How does a binder grip a surface that offers greasy side chains and bare backbone, but little charge? On this 5-formyltetrahydrofolate cyclo-ligase from Bacteroidales, the site joins a helical patch, a strand rich in isoleucine and methionine, and the chain's acidic tail. All structures and binding effects here are computed, not measured.

The target: MNKSELRKKIRILKHSVSLEQKKTESNKVFSIIESIPQFCRATNVLLYHSLPDEVITHEFIQKWHLKKNIFLPYVDNDYLQVRKYISGELKTGKFGIEEPTGPEINNLSNIDLVIVPGMAFDMKGNRLGRGKGYYDKLLRKMRCYKIGVCYNFQLLENIPVEEHDFPMDMVISPMNIIMCHD

The starting nanobody, numbered sequentially along its chain: QVQLVESGGGSVQAGGSLRLSCAASGKISDLNFIGWFRQAPGKEREGVAALLLRIDFIYYADSVKGRFTVSLDNAKNTVYLQMNSLKPEDTALYYCAANPRGRRVIVLGDSMQYWGQGTQVTVSA

The two are predicted to dock like this:
């Protein structure tokens, strides 16, 4: 199965998941994240503002943005740019990830931990994105600990790997913790 | 080959405590994962608590956080599960389970390679 076929399969499976199930499963994922030393020790966390079909981050951002420095990506042309999350972005009830307002960060060496969404992950930490290469370009600039997060059906034994070697260090789904290195 | 033997199960009233032991025949340092699972009558087996030995990380299920504690005695090659403030819903057959060192994958489910025989815990109201 090639990348395009796998993305189509995953999109179909994502459609079958209710909002209530997404909330419950996302809470399990972030309960694990809150307990691991990589998060507990981290000061500067690059997170994402979840789309409707991703593991939900919105409550986690609200819970932690005053206790840690949370950074969010946004798309600028062909690249992800990174800005600090500032609490005023939720005035309308919309989450601020769509337009983070804090200073743009060009030097990503101070990020302690990145939490990354994907269409699929495998047991070696390989990641399948939406096909635009945004995270592949961003992660190339980073040397911090990388945690992929997904629903259980997005965790596969193997996925096609063609053009990048930036595997996750850990993958977390509601029922799985995958340690991707020796 | 690793053999796992559980002990310490029994009956206790709600609010009480029990300590389970899991003795391993091989070095625990040769495992990626060792943990506790439980199965109540008519329910699926669920993970309770686990040691991810490569990173000194201890996982606890939400239902037992703050009440259960996992510890390791390397000299005795034994993992303990201290269970405090027990509730009737903690009644189950408790298993020790483990995966060998080698592959970097840890899966919290029925994919464990080594399983003990189980020890019964019964919590009466």
């Amino acid at each position: 199965m090639n990348k395009s076929e796998l993305r189509k399969k995953i999109r179909i499976l994502k459609h079958s998941v209710s909002l209530e199930q997404k909330k419950t499963e996302s809470n399990k994922v972030f309960s694990i994240i809150e307990s691991i030393p990589q998060f507990c020790r981290a000061t500067n966390v690059l997170l994402y503002h979840s789309l409707p079909d991703e593991v939900i981050t919105h409550e986690f951002i609200q819970k932690w943005h005053l206790k840690k420095n949370i950074f969010l990506p946004y798309v600028d042309n062909d690249y992800l740019q990174v800005r600090k999350y500032i609490s005023g972005e939720l005035k309308t009830g919309k989450f601020g990830i769509e337009e983070p307002t804090g200073p743009e960060i060009n030097n990503l060496s101070n990020i302690d931990l990145v939490i990354v969404p994907g269409m699929a992950f495998d047991m070696k930490g390989n990641r399948l994105g939406r096909g635009k290469g945004y995270y592949d370009k961003l992660l190339r600039k980073m040397r911090c600990y990388k945690i992929g997060v997904c629903y259980n059906f997005q965790l596969l034994e193997n996925i096609p790997v063609e053009e990048h070697d930036f595997p996750m260090d850990m993958v977390i789904s509601p029922m799985n913790i995958i340690m991707c290195h020796d | 080959q690793v053999q796992l033997v559980e002990s310490g199960g029994g009956s206790v009233q709600a609010g009480g405590s029990l300590r389970l032991s899991c003795a391993a025949s091989g070095k625990i340092s040769d495992l990626n994962f060792i943990g506790w699972f439980r199965q109540a009558p008519g329910k699926e087996r669920e993970g309770v608590a686990a040691l991810l030995l490569r990173i000194d990380f201890i996982y606890y299920a939400d239902s037992v956080k703050g009440r259960f504690t996992v510890s390791l005695d390397n000299a005795k090659n034994t993992v303990y599960l201290q269970m405090n403030s027990l509730k009737p819903e903690d009644t189950a057959l408790y298993y020790c389970a483990a995966n060998p060192r080698g592959r970097r994958v840890i899966v919290l489910g029925d994919s464990m390679q080594y399983w003990g025989q189980g020890t019964q815990v019964t919590v009466s109201a």

At the outset, the binder's CDR2 loop spans target Ser35 to Pro37 and reaches Ile177, Met179 and Asp182. Its CDR3 loop lies along the strand.

What does G102D do in CDR3? It scores below the starting design. Binder Gly102 only grazes target Asp182, and with aspartate no reliable pose emerges, so the contacts cannot establish a cause.

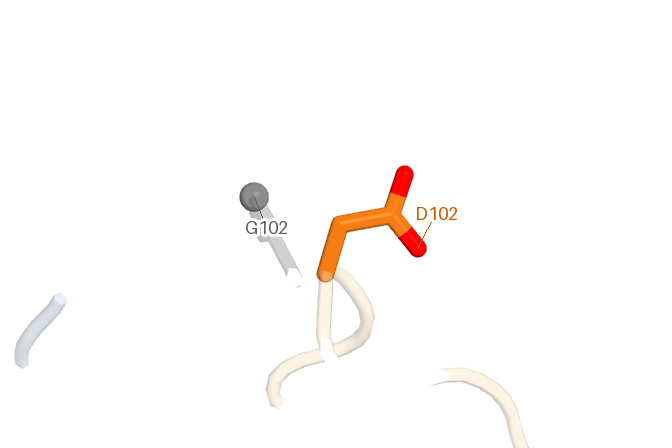
G102D, with no target residue near enough to draw; close-ups show old side chains in gray, new ones in orange and target residues in blue. Dashes in these pictures mark polar contacts in a single prediction; the text goes by what most predictions agree on, which may be fewer bonds.

How does L52E fare in CDR2? It too is expected to be a weaker binder than the start. Binder Leu52 rests against target Ile177, whereas the glutamate variant cannot be placed with confidence. A charge plausibly suits that greasy neighbor poorly.

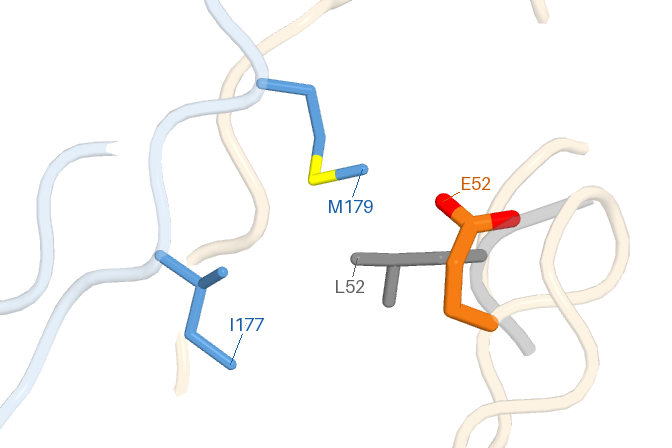
L52E with target Ile177 and Met179.

What happens with F57A+I58L+G102E? This design scores far above the start and becomes the current lead. Binder Ala57 keeps phenylalanine's contacts with target Ser35 and Ile36, while binder Asp56 takes over Pro37. The backbone of binder Leu58 gains a hydrogen bond to Ser35, and binder Ile55 adds target Met170 and Ile177. Binder Arg54 lets go of target Asp182, and Glu102 makes no lasting contact. Removing the ring may let CDR2 settle closer, though no substitution is tested alone.

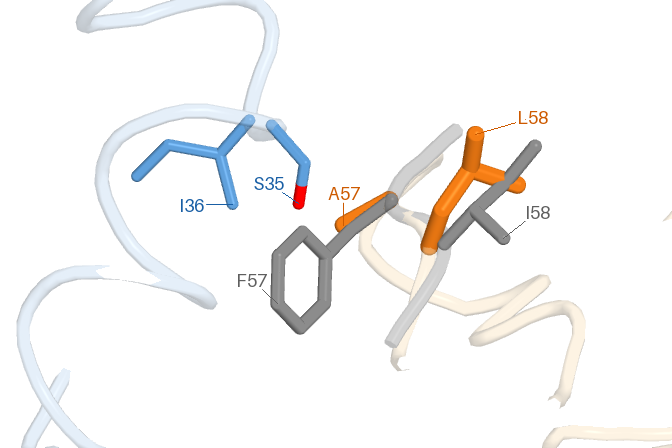
F57A+I58L with target Ser35 and Ile36, the old binder laid onto the new pose.

And V107S, in CDR3? It is expected to be a stronger binder than the current lead, and is carried forward. Valine and serine both merely brush target Met175 and Asn176, so the contacts do not explain the gain. A small polar group may suit a position with so little packing.

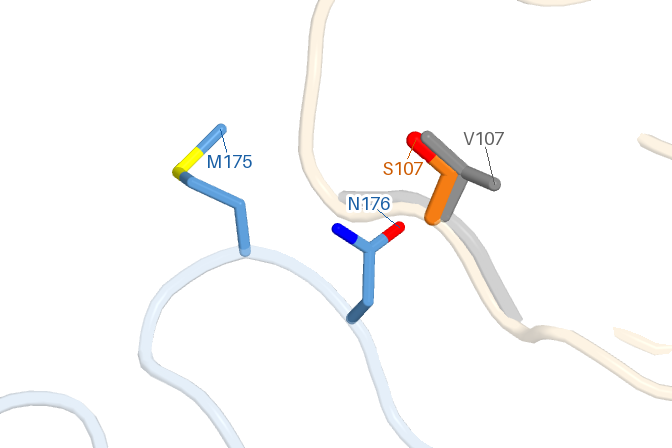
V107S with target Met175 and Asn176.

What about L58I+Y59N+R104K? It scores about level with the current lead, which stays. Binder position 58 keeps its backbone hydrogen bond to target Ser35, and position 59 still skims Ile32. Binder Arg104 hydrogen-bonds to the backbone of target Met179 and Cys180, whereas lysine only brushes the strand. Those bonds may be dispensable, or the other substitutions may compensate.

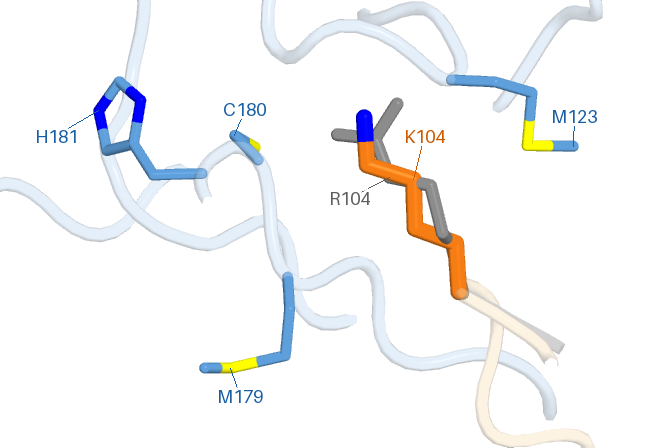
R104K with target Met123, Met179, Cys180 and His181.

Does L31F+N99R, in CDR1 and CDR3, make a difference? It scores far below the current lead. Neither position steadily touches the target before or after, yet binder Ile106 loses its packing against target Ile177. An indirect change in loop shape is possible, with neither substitution singled out.

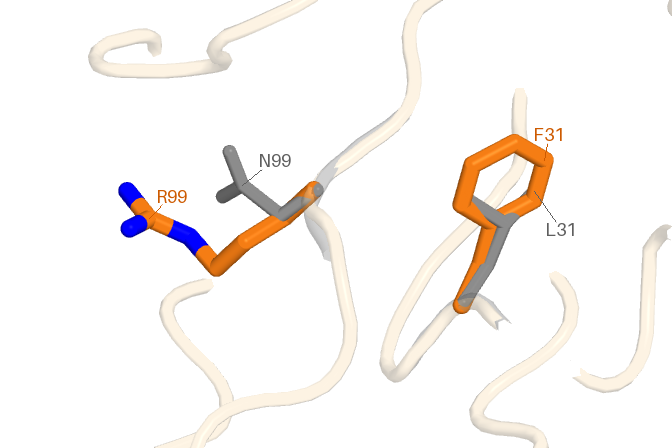
L31F+N99R, with no target residue close enough to draw.

Where does R103S leave the design? Its predicted binding is essentially unchanged, and the current lead stands. Binder Arg103 has no lasting contact. Serine grazes target Met179, against which binder Ile106 now packs. This CDR3 arginine appears to contribute little.

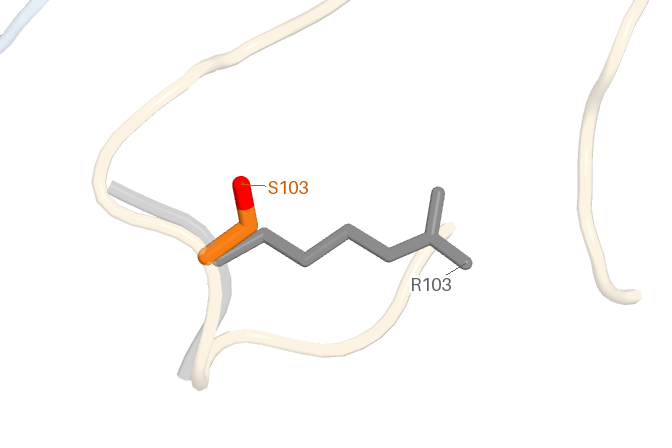
R103S, with no target residue within drawing range.

What comes of S107K? The variant is expected to be a weaker binder than the current lead. Lysine, like serine, only skirts target Met175 and Asn176. Binder Ile106 gains target Met179, but binder Val105 loses Asn176. Since serine also outscores valine here, small size may help the loop sit against the strand.

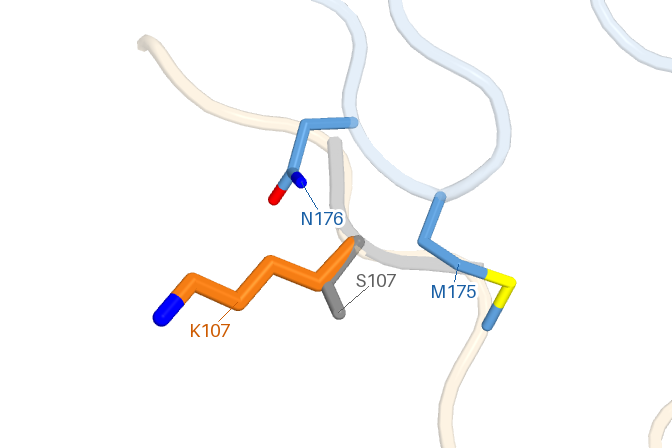
S107K with target Met175 and Asn176.

How about R104H+S107L? The pair scores far below the current lead. Binder His104 loses arginine's hydrogen bonds to target Met179 and Cys180, while Leu107 remains peripheral. CDR2 loses packing on target Ser35, Pro37 and Ile177, while gaining contacts with Ile32, Ile36 and His181. The lysine variant loses the same hydrogen bonds without a net cost, so bulk at 107 or the CDR2 rearrangement may contribute.

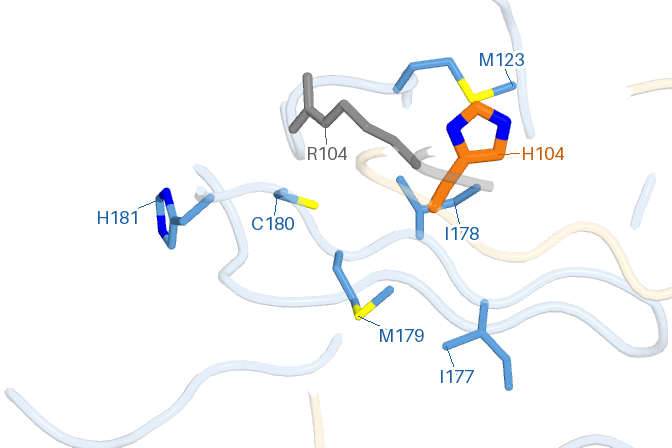
R104H with target Met123 and Ile177 through His181.

What follows from D56R+V105G+G109S? A far weaker binder than the current lead is expected, with no dependable pose. Beforehand, binder Asp56 lies against target Pro37, Val105 against Asn176 and Ile178, and Gly109 just reaches Met175. Glycine removes valine's packing surface and loosens the backbone, a plausible cost that cannot be separated from the other changes.

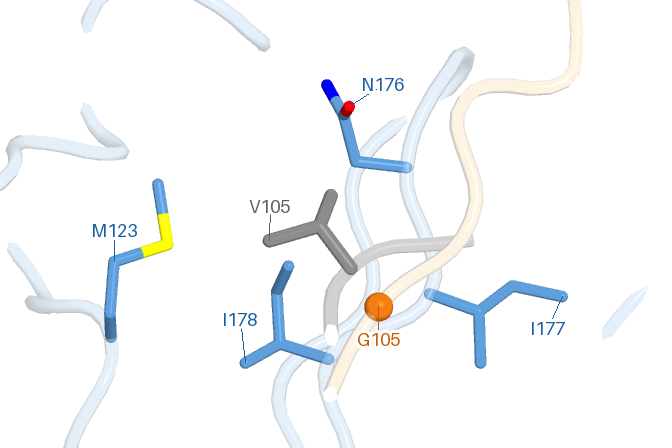
V105G with target Met123, Asn176, Ile177 and Ile178.

What is the effect of I55V+M112Q? It scores above the current lead and takes its place. Binder Val55 reaches the same target residues as isoleucine: Met170, Ile177 and Met179. Position 112 stays clear of the target either way. A smaller branched side chain seems sufficient for this hydrophobic patch, but the contacts leave the improvement unexplained.

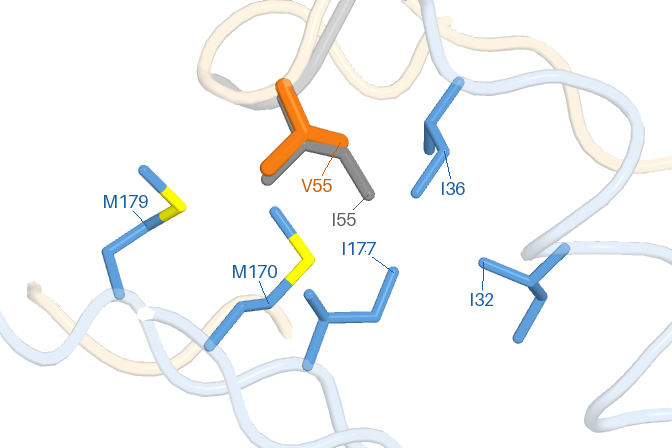
I55V with target Ile32, Ile36, Met170, Ile177 and Met179.

What does CDR1 make of D30S+L31F+F33S? This combination is expected to be a stronger binder, and it becomes the current lead. None of these positions holds a steady contact before or after, but binder Ile106 gains packing on target Met179, suggesting an indirect effect on CDR3. L31F also appears in the unfavorable pairing with N99R, so its own contribution remains unknown.

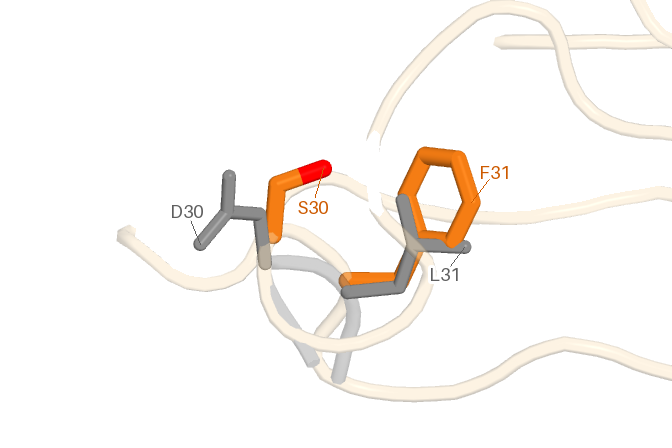
D30S+L31F, with no target residue near enough to show.

How does D56L+R104Y+I106T compare? It scores far below the current lead. Binder Leu56 still meets target Pro37. Binder Tyr104 keeps the backbone pairing with target Met179 but trades the bond to Cys180 for one to Asp182. Binder Thr106 keeps its backbone bond to target Ile177 yet loses isoleucine's packing on Ile177 and Met179, even as binder Val55 picks up Ile177. Lost hydrophobic cover is a reasonable suspect, though not an isolated one.

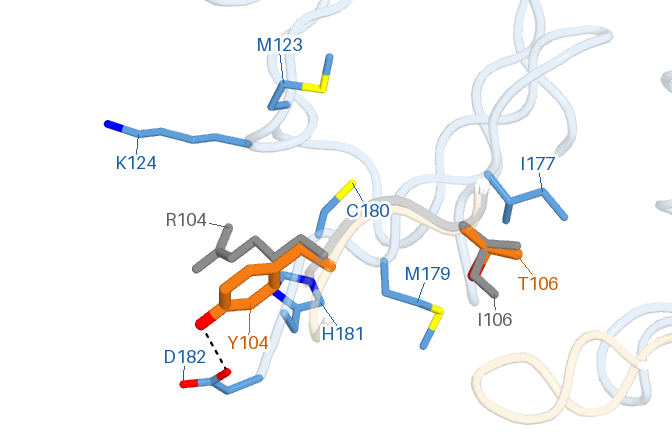
R104Y+I106T with target Ile177 and Met179 through Asp182.

And Y59L+S107L+L108I? Here a weaker binder than the current lead is expected. Binder Leu59 packs against target Ser31 and Ile32, Ile108 adds Asn176 and Ile177, and Leu107 stays marginal. However, binder Leu58 and framework Lys65 lose their hydrogen bonds to target Ser35 and Ser31, respectively, and binder Val55 exchanges Met170 for Ile177. The extra packing apparently fails to offset a disturbed hold on the helix.

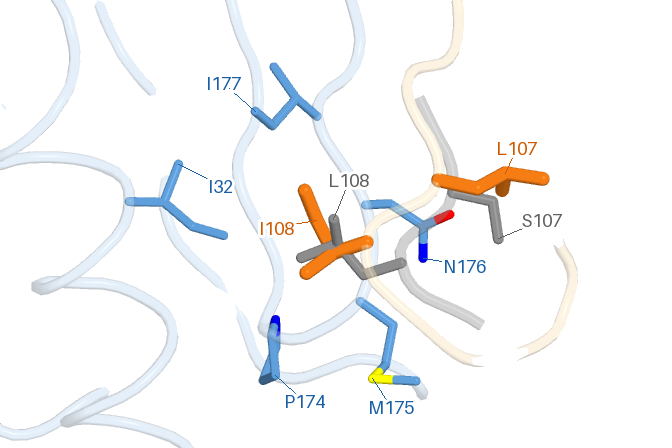
L108I+S107L with target Ile32 and Pro174 through Ile177.

What does A57H bring to CDR2? It scores far below the current lead. Histidine hydrogen-bonds to target Ser35 and packs against Ile32, but gives up alanine's contact with Ile36. Binder Leu58 loses its bond to Ser35, Asp56 leaves Pro37, and Val55 again swaps Met170 for Ile177. As with the original phenylalanine, a ring here seems to keep the neighboring backbone from the helix.

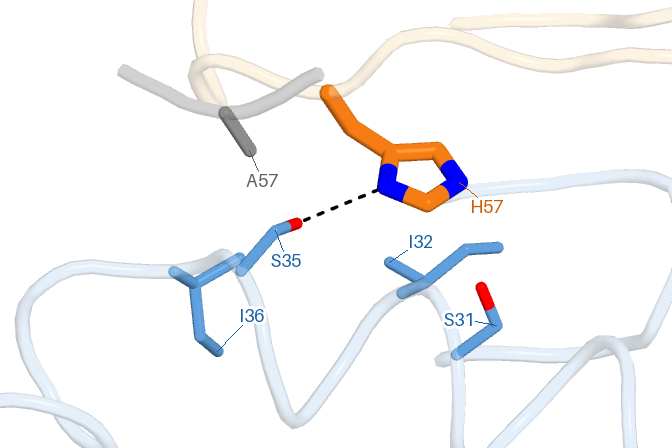
A57H with target Ser31, Ile32, Ser35 and Ile36.

The best design overall carries D30S+L31F+F33S+I55V+F57A+I58L+G102E+V107S+M112Q. It scores far above the start, and its interface is predicted with confidence.

Its sequence: QVQLVESGGGSVQAGGSLRLSCAASGKISSFNSIGWFRQAPGKEREGVAALLLRVDALYYADSVKGRFTVSLDNAKNTVYLQMNSLKPEDTALYYCAANPRERRVISLGDSQQYWGQGTQVTVSA

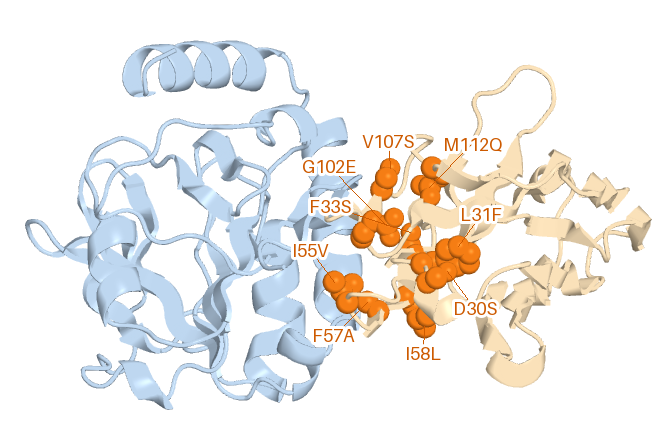
The final complex, with the target pale blue, the binder pale orange and side chains that differ from the start as orange spheres.

What, then, does this target want? Along its strand, the predictions favor backbone pairing of binder Arg104, Ile106 and Leu108 with target Met179, Ile177 and Met175, respectively. They favor aliphatic side chains at binder 55, 105, 106 and 108, covering target Ile32, Met170 and Ile177 through Met179, with a small serine at 107. Arginine serves at 104, although lysine is tolerated in one combination.

At the helix, they favor a tiny residue at binder 57, with Asp56 against target Pro37, the Leu58 backbone bonded to Ser35, and Lys65 bonded to Ser31. They disfavor a ring at 57, bulk at 107, glutamate at 52, aspartate at 102, and combinations that strip hydrophobic side chains from 105 or 106.